# Mutating a nanobody against a NisI/SpaI family lipoprotein

The target was a NisI/SpaI family lantibiotic immunity lipoprotein from Bacillaceae, or possibly one domain of it. The site comprised several strands and their neighbouring loops, and the binder was a 112-residue nanobody.

Target sequence: MKIDRKLPKYELNKDNLQEIYYQGRTYMIQASKVDRHQLNKPIGKVAETITIDEHHQILSKKELRKIEVIPDQTDEKRTHLNFGWVYSIKDVNPDEEVAVTVNHQFLIAKRK

Starting nanobody: EVQLVESGGGLVQAGGSLRLSCVASGISLSSNFMAWYRQPPGNERDWVATISRDGTEYADSVKGRFTVSRDNAKNTLYLQMNSLEPEDTATYYCWDFYYDIWGQGTLVTVSS

A model of the two together, with the target as the first chain:
Amino acid sequence: MKIDRKLPKYELNKDNLQEIYYQGRTYMIQASKVDRHQLNKPIGKVAETITIDEHHQILSKKELRKIEVIPDQTDEKRTHLNFGWVYSIKDVNPDEEVAVTVNHQFLIAKRK
Amino acid sequence: EVQLVESGGGLVQAGGSLRLSCVASGISLSSNFMAWYRQPPGNERDWVATISRDGTEYADSVKGRFTVSRDNAKNTLYLQMNSLEPEDTATYYCWDFYYDIWGQGTLVTVSS
């Protein structure tokens, strides 16, 4: 709780979900993954949930609220990208590379 | 039914060229973050190339020989492979970040 409350926010680019920003640094999320045992403690958080429909349209919070009240007569297909914590990687400079939690996977994010 | 299907693999002589295709169904490729990977026989799956809204990236081992591109009208991702070498022999997979799905792969065999 104490650690989580004060962790710095890495900002997600809503127009390009591969990009996160922190203190003038841009990191690009890669396809490469890391194992949990390669991670140190969390150093930050993205803390965003992005809902995407089958046409790659990102749904706003207002659109999501409307869906909750509409009677379900059709099978709607959506996916959620949950961006969580940012970790430093053992023996890696966090100014150059970090790991980002996306849907319970740890993806490398490299400095641009 | 969200699906990625790779094709275009086959047997080719060293120095030859192949173009791989990855056709998506049930999702749109526009603005997607996608990647090509390959799994050489008896080895782990290795990253090859990435395409996103901000451009393309390549593993050092394929730079200058491989080109990733997409055709949004055909909902298809391509990997153009030139100057093929025996070490390029692998099963090639495409991957979509937003939906976290893989294709079933297409085998490329490069004979010396």

All complexes were modelled, so every outcome below is a prediction rather than a measurement. Numbering is sequential along each chain, not by an antibody scheme, and residues belong to the binder unless marked as the target's.

The site mixed hydrophobic side chains (target L17, I52, L81, F83) with polar loop residues (target N16, Q18, H56). In the starting model, CDR3 covered the hydrophobic group, CDR1 and CDR2 hydrogen-bonded to the loops, and framework Y37 and W47 rested on target A31. Each step mutated the current lead, the best design up to that point.

## Step 1: D54->T

The CDR2 mutation D54->T was predicted to be deleterious. D54 had hydrogen-bonded to target N16 and lain against target M28, though near the like charge of target E19. The variant could not be placed reliably. Threonine's branched side chain may have suited this loop poorly, outweighing any relief of repulsion.

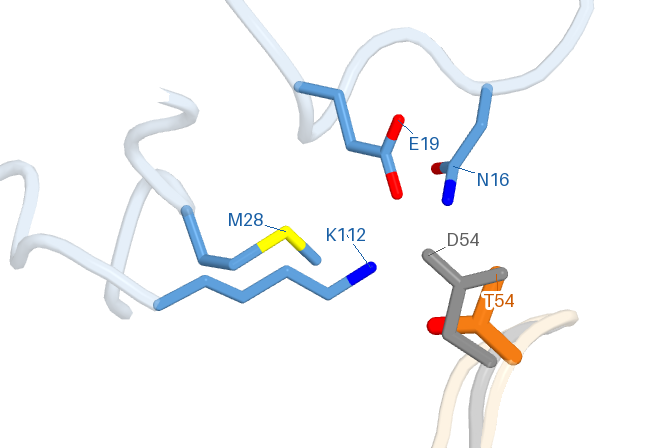
D54->T is overlaid on the earlier pose near target N16, E19 and M28, with the old side chain gray, the new one orange and target residues blue. The close-ups each come from a single predicted structure, whose polar contacts are dashed; only those that persist from model to model count as bonds in the text.

## Step 2: N32->T and Y99->R

Pairing N32->T in CDR1 with Y99->R in CDR3 had a negative predicted effect. N32 had hydrogen-bonded to target H56, while Y99 had touched target I52 and T79 and bonded to the backbone of target D53. No dependable complex emerged, and neither mutation could be blamed separately.

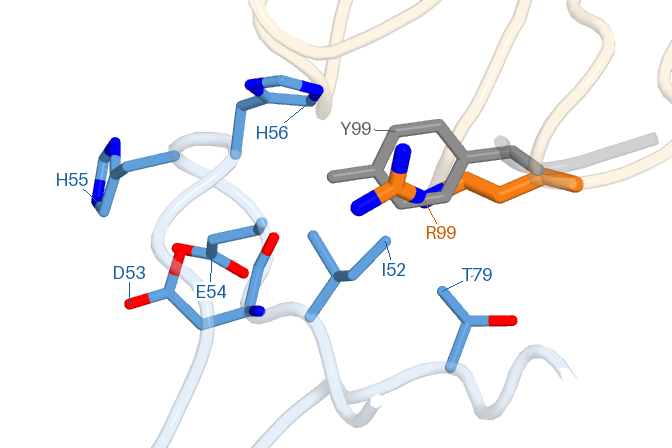
Y99->R is laid onto the earlier pose beside target I52, D53, H56 and T79.

## Step 3: S28->G, F33->W and Y99->R

The variant carrying S28->G and F33->W in CDR1, plus Y99->R, was inferior by the score. S28 had shared a backbone hydrogen bond with target E54, and F33 had covered target Q18, I29 and Q30. Glycine loosens a loop and tryptophan needs more room, but the uncertain placement left the cause open.

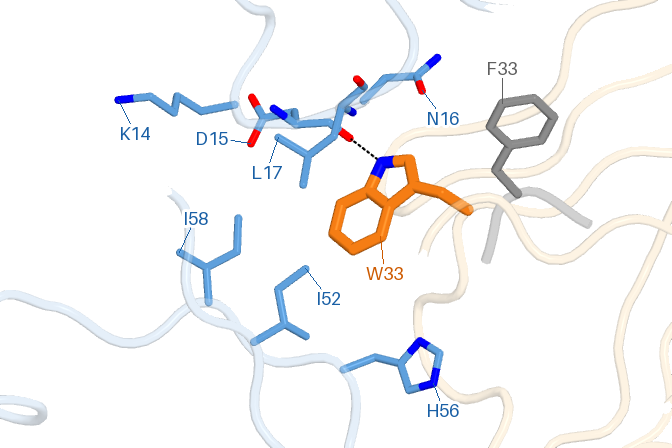
F33->W is shown with target N16, L17, I52 and H56.

## Step 4: I27->K

I27->K in CDR1 was predicted to be strongly deleterious. I27 had only grazed target E54, so its contacts did not explain the loss, and the variant had no trustworthy pose. Perhaps the isoleucine supported the loop's own shape in a way that charged lysine could not.

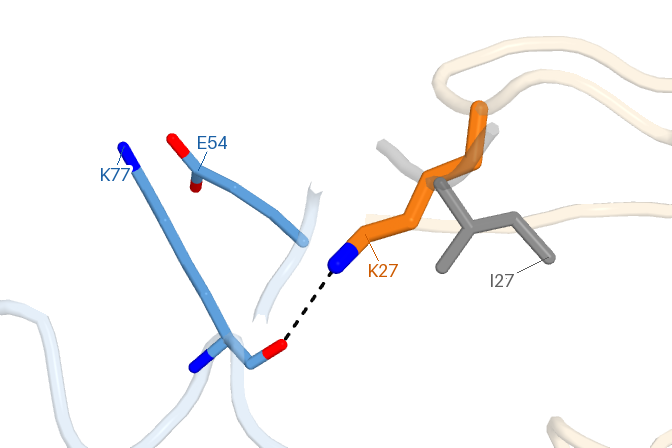
I27->K appears with target E54 and K77.

## Step 5: S30->G, F33->E and Y98->H

The predicted effect of S30->G, F33->E and Y98->H was strongly negative. S30 had hardly reached target H56, but Y98 in CDR3 had nestled against target L17, I52 and H56. Making both F33 and Y98 more polar plausibly cost packing, although no reliable pose was available to confirm it. The starting design remained the current lead.

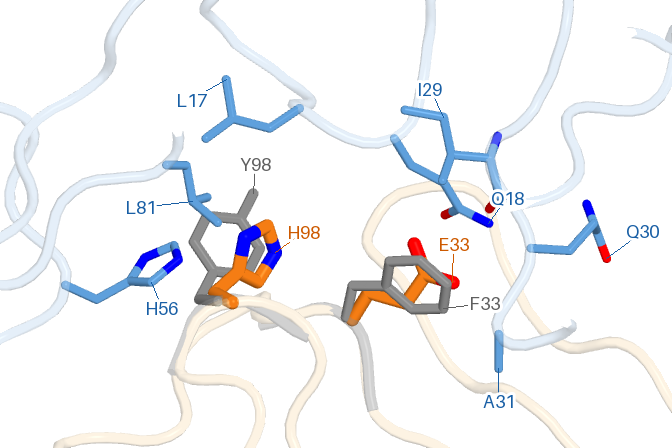
Y98->H and F33->E are superimposed on the earlier pose among target L17, Q18, I29 and H56.

## Step 6: N32->A, T50->N and Y99->R

Together, N32->A, T50->N and Y99->R were predicted to be beneficial, and all were carried forward. A32 gave up the hydrogen bond to target H56, while R99 formed one there in place of tyrosine's contacts. N50 in CDR2 lightly brushed target Q18 and M28.

The nanobody also shifted. F33 moved from target I29 and Q30 to target N16, S52 lost its bond to target Q18, and E57 gained a salt bridge with target K112 while nearing the like-charged target E19. The gain may have come from this overall reseating. Y99->R had appeared in inferior variants earlier, a reminder that a combination says little about any one member.

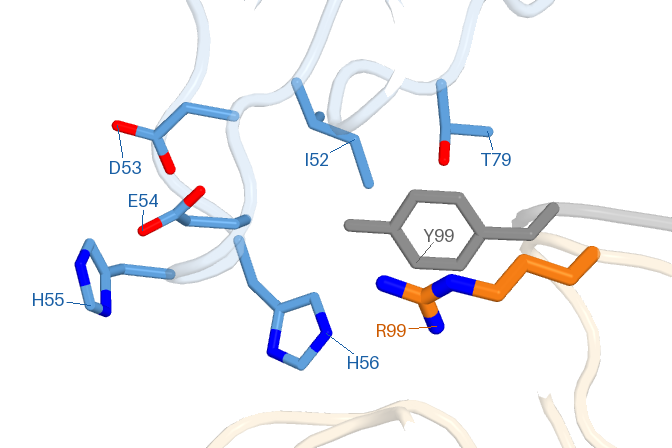
Y99->R is drawn with target I52, D53, H56 and T79.

## Step 7: S31->A, D54->N and F97->Y

By the score, S31->A, D54->N and F97->Y gave a design inferior to the current lead. Position 31 stayed marginal, N54 hydrogen-bonded to target N16 and Q18, and the ring at 97 moved from target L17 and Q18 to target I29, V102 and L107. The pose shifted, and Y37 lost its packing against target A31. The new hydrogen bonds may not have repaid this rearrangement.

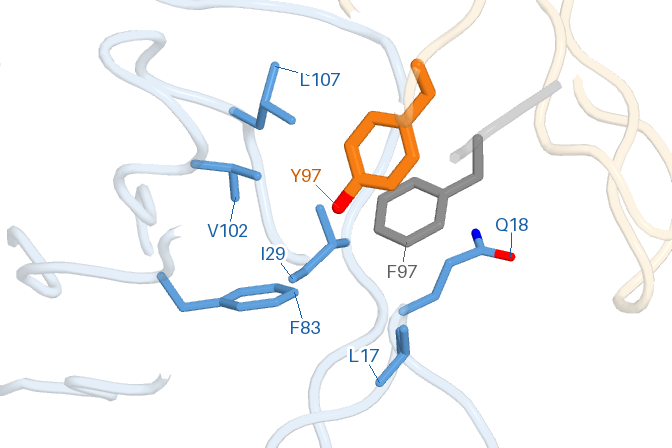
F97->Y is shown among target L17, Q18, I29, V102 and L107.

## Step 8: F33->G and D54->G

F33->G with D54->G had a positive predicted effect, and the variant became the current lead. G33 surrendered the ring's packing on target N16 and L17, keeping only a faint touch on target Q18. G54 removed a negative charge near target E19 and made a backbone hydrogen bond with target D15. Elsewhere, S28 and R99 gained bonds to target H56 and T79, respectively. Less crowding, less repulsion or both could have been responsible.

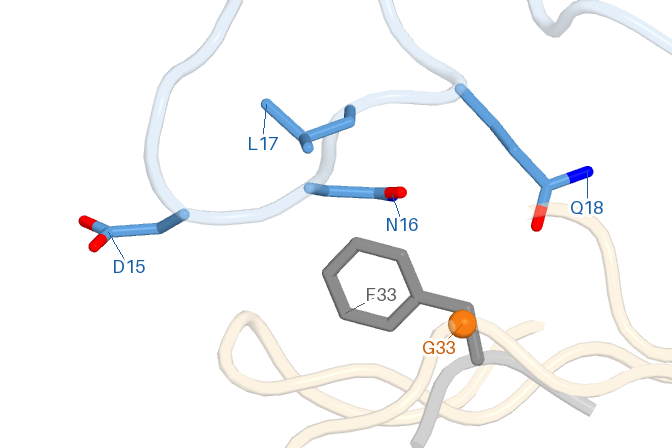
F33->G appears beside target D15, N16, L17 and Q18.

## Step 9: N50->T and S52->D

The CDR2 pair N50->T and S52->D was predicted to be highly deleterious. N50 had made only glancing contacts, and S52 had sat against target N16. The variant found no convincing pose. An aspartate near target D15 might have been repelled, but the return to threonine at 50 could also have mattered.

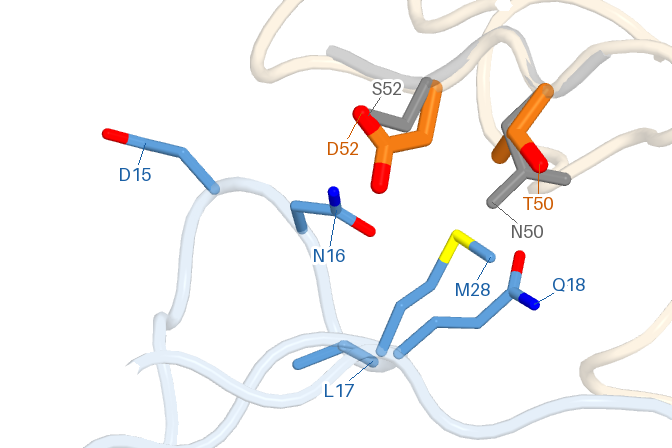
S52->D and N50->T are overlaid on the earlier pose near target D15, N16, Q18 and M28.

## Step 10: N50->F and F97->I

With N50->F and F97->I, the design was far inferior by the score. F97 had lain against target L17, Q18 and F83, and the new complex was too uncertain to interpret. Isoleucine may have been a poor substitute for that flat ring, or phenylalanine at 50 may have crowded target Q18 and M28.

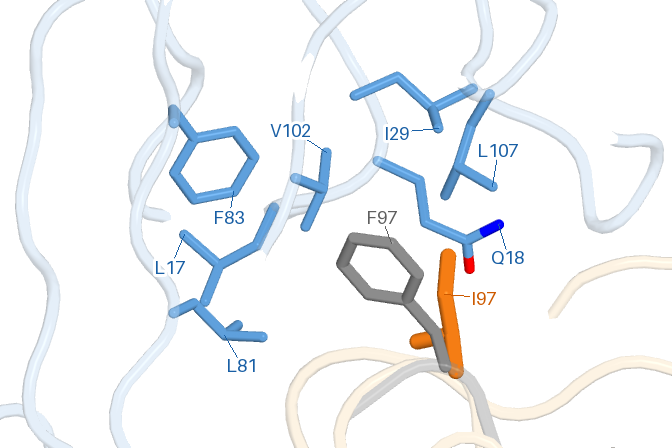
F97->I is laid onto the earlier pose beside target L17, Q18 and F83.

## Step 11: S28->K

The predicted effect of S28->K was negative. Both residues hydrogen-bonded to target H56 through a backbone interaction, so the contacts offered no explanation.

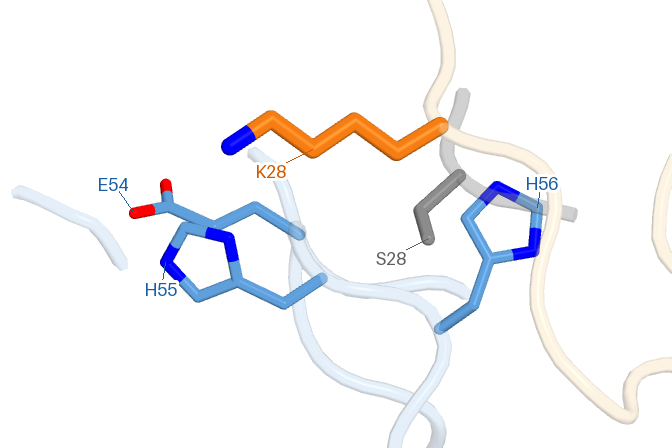
S28->K is drawn with target E54, H55 and H56.

## Step 12: G33->N

G33->N was predicted to be strongly beneficial and was carried forward. Where glycine had scarcely reached target Q18, asparagine hydrogen-bonded to both target N16 and Q18. Amide side chains can donate and accept hydrogen bonds, which makes them natural partners for one another. That pairing probably outweighed the bonds lost from G54 to target D15 and from R99 to target T79. Because the mutation came alone, the gain could be assigned to it.

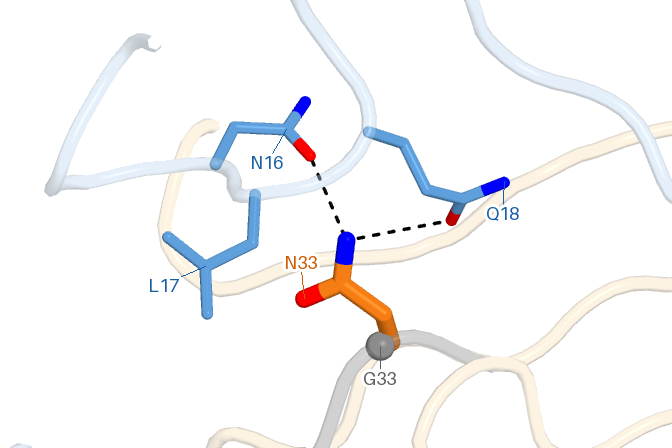
G33->N is shown with target N16, L17 and Q18.

## Step 13: S28->K

On the new current lead, S28->K was predicted to be neutral and was not kept. Lysine preserved the backbone bond to target H56 and added packing against target H55. That extra contact may have offset whatever cost appeared in step 11, illustrating how a mutation's effect can depend on its background.

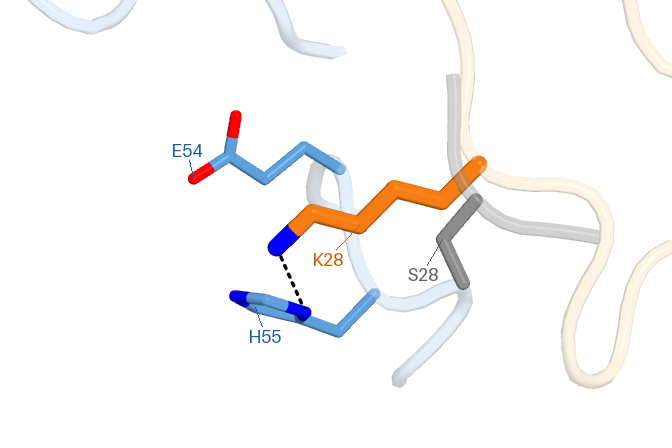
S28->K appears beside target E54 and H55.

## Step 14: Y98->K

Y98->K left the design inferior by the score. Tyrosine had spanned target L17, I52, H56 and L81. Lysine lay along target I52, T79 and L81 and hydrogen-bonded to target H56, but no longer covered target L17. R99 also lost its bond to target H56, as did N50 to target Q18. A slender chain probably filled this space less well than a broad ring.

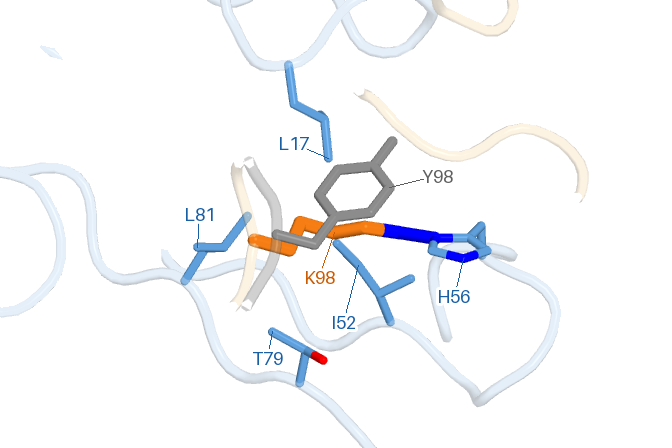
Y98->K is drawn among target L17, I52, H56, T79 and L81.

## Step 15: R99->L

R99->L was predicted to be deleterious. Leucine, whose side chain cannot hydrogen-bond, exchanged the link to target H56 for packing against target T79. S30 and R53 also lost their bonds to target H56, while S30 and S31 gained bonds to target Q57. Arginine therefore seemed to help organize the polar network around the histidine.

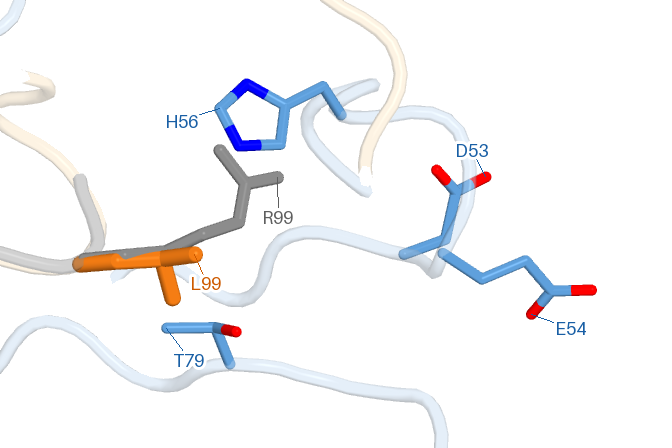
R99->L is shown with target D53, E54, H56 and T79.

## Step 16: E57->Y, Y98->N and R99->N

Combining E57->Y in CDR2 with Y98->N and R99->N had a large negative predicted effect. Y57 reached target D15 and N16 but forfeited the salt bridge to target K112. N98 contacted target T79 instead of the hydrophobic patch, and N99 had no lasting partner. The pose shifted, and N33 lost its bonds to target N16 and Q18. Any of these losses could have contributed.

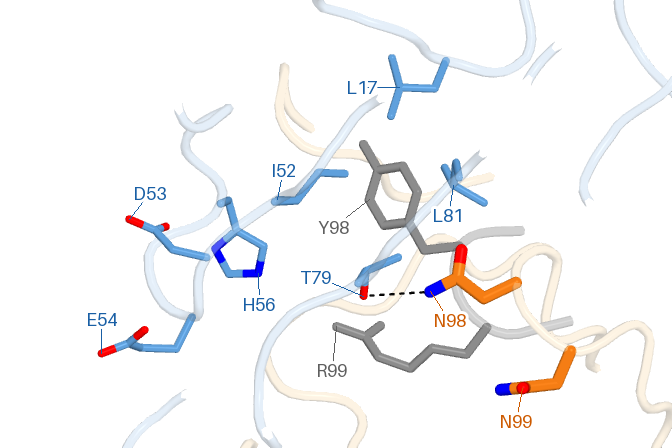
Y98->N and R99->N appear with target L17, I52, H56, T79 and L81.

## Step 17: F97->Y

F97->Y alone was predicted to be neutral, so the current lead stood. Tyrosine stayed against target L17 and Q18, traded target F83 for target I29, and hydrogen-bonded to the backbone of target L17. The shared aromatic ring apparently mattered more than the added hydroxyl.

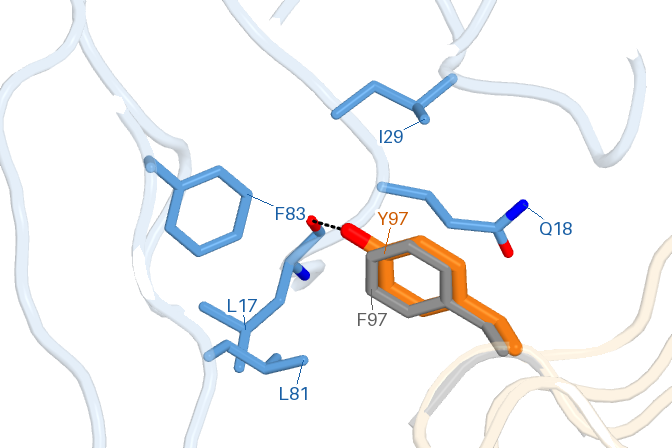
F97->Y is drawn beside target L17, Q18, I29 and F83.

## Step 18: L29->N and W95->T

L29->N in CDR1 with W95->T in CDR3 was markedly inferior by the score. L29 had only skimmed target H56, whereas W95 had rested on target Q30 and A31. Neither replacement held a stable contact. F97 moved onto the tryptophan's former partners and left target L17 and F83, while Y98 lost its packing on target H56. Removing the large ring may have rearranged CDR3, though losing the leucine could also have disturbed CDR1.

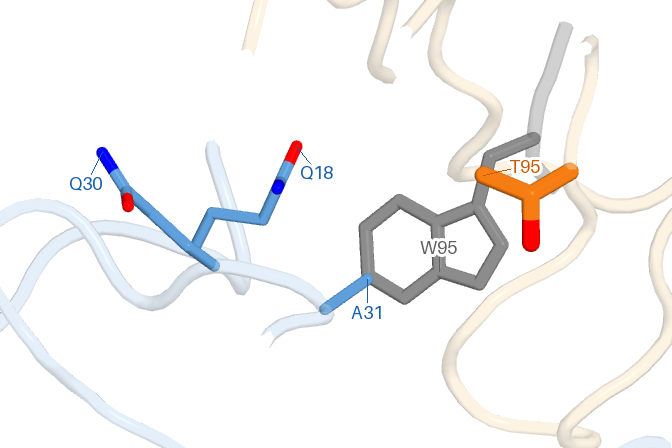
W95->T is shown with target Q18, Q30 and A31.

## The resulting design

The best design came from step 12 and was far superior to the start by the score. It carried N32->A, F33->N (by way of glycine), T50->N, D54->G and Y99->R, and its interface was modelled with confidence.

Final nanobody: EVQLVESGGGLVQAGGSLRLSCVASGISLSSANMAWYRQPPGNERDWVANISRGGTEYADSVKGRFTVSRDNAKNTLYLQMNSLEPEDTATYYCWDFYRDIWGQGTLVTVSS

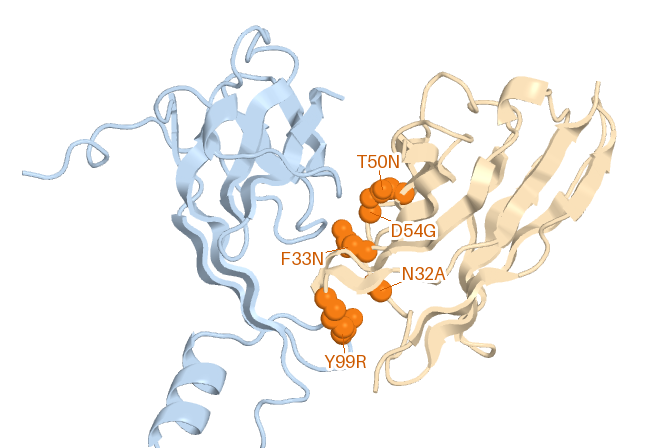
The whole final complex is shown with the target pale blue, the binder pale orange and side chains that differ from the start as orange spheres.

## What this target wants from a binder

The predictions favored an aromatic CDR3 bordered by well-placed polar groups. W95 covered target Q30 and A31, F97 met target L17, Q18 and F83, and Y98 spanned target L17, I52, H56 and L81. Tyrosine served about as well at 97. Framework Y37, W47 and W102 extended the packing across target M28, Q30 and A31.

The clearest polar preferences were asparagine at 33, facing target N16 and Q18, and arginine at 99, facing target H56. In the final model, N50 also bonded to target Q18, and S28, S30 and R53 to target H56. Acidic E57 and D100 formed salt bridges with target K112 and K33, respectively, though neither was tested alone. Small residues at 32 and 54 were favored only as parts of combinations.

The predictions argued against lysine at 27 or 98, threonine at 54 and leucine at 99. Combinations that put an acid at 33 or 52, or removed a ring from 95, 97 or 98, fared especially poorly. An added contact did not guarantee a predicted gain, so each is best judged by what happens across the rest of the interface.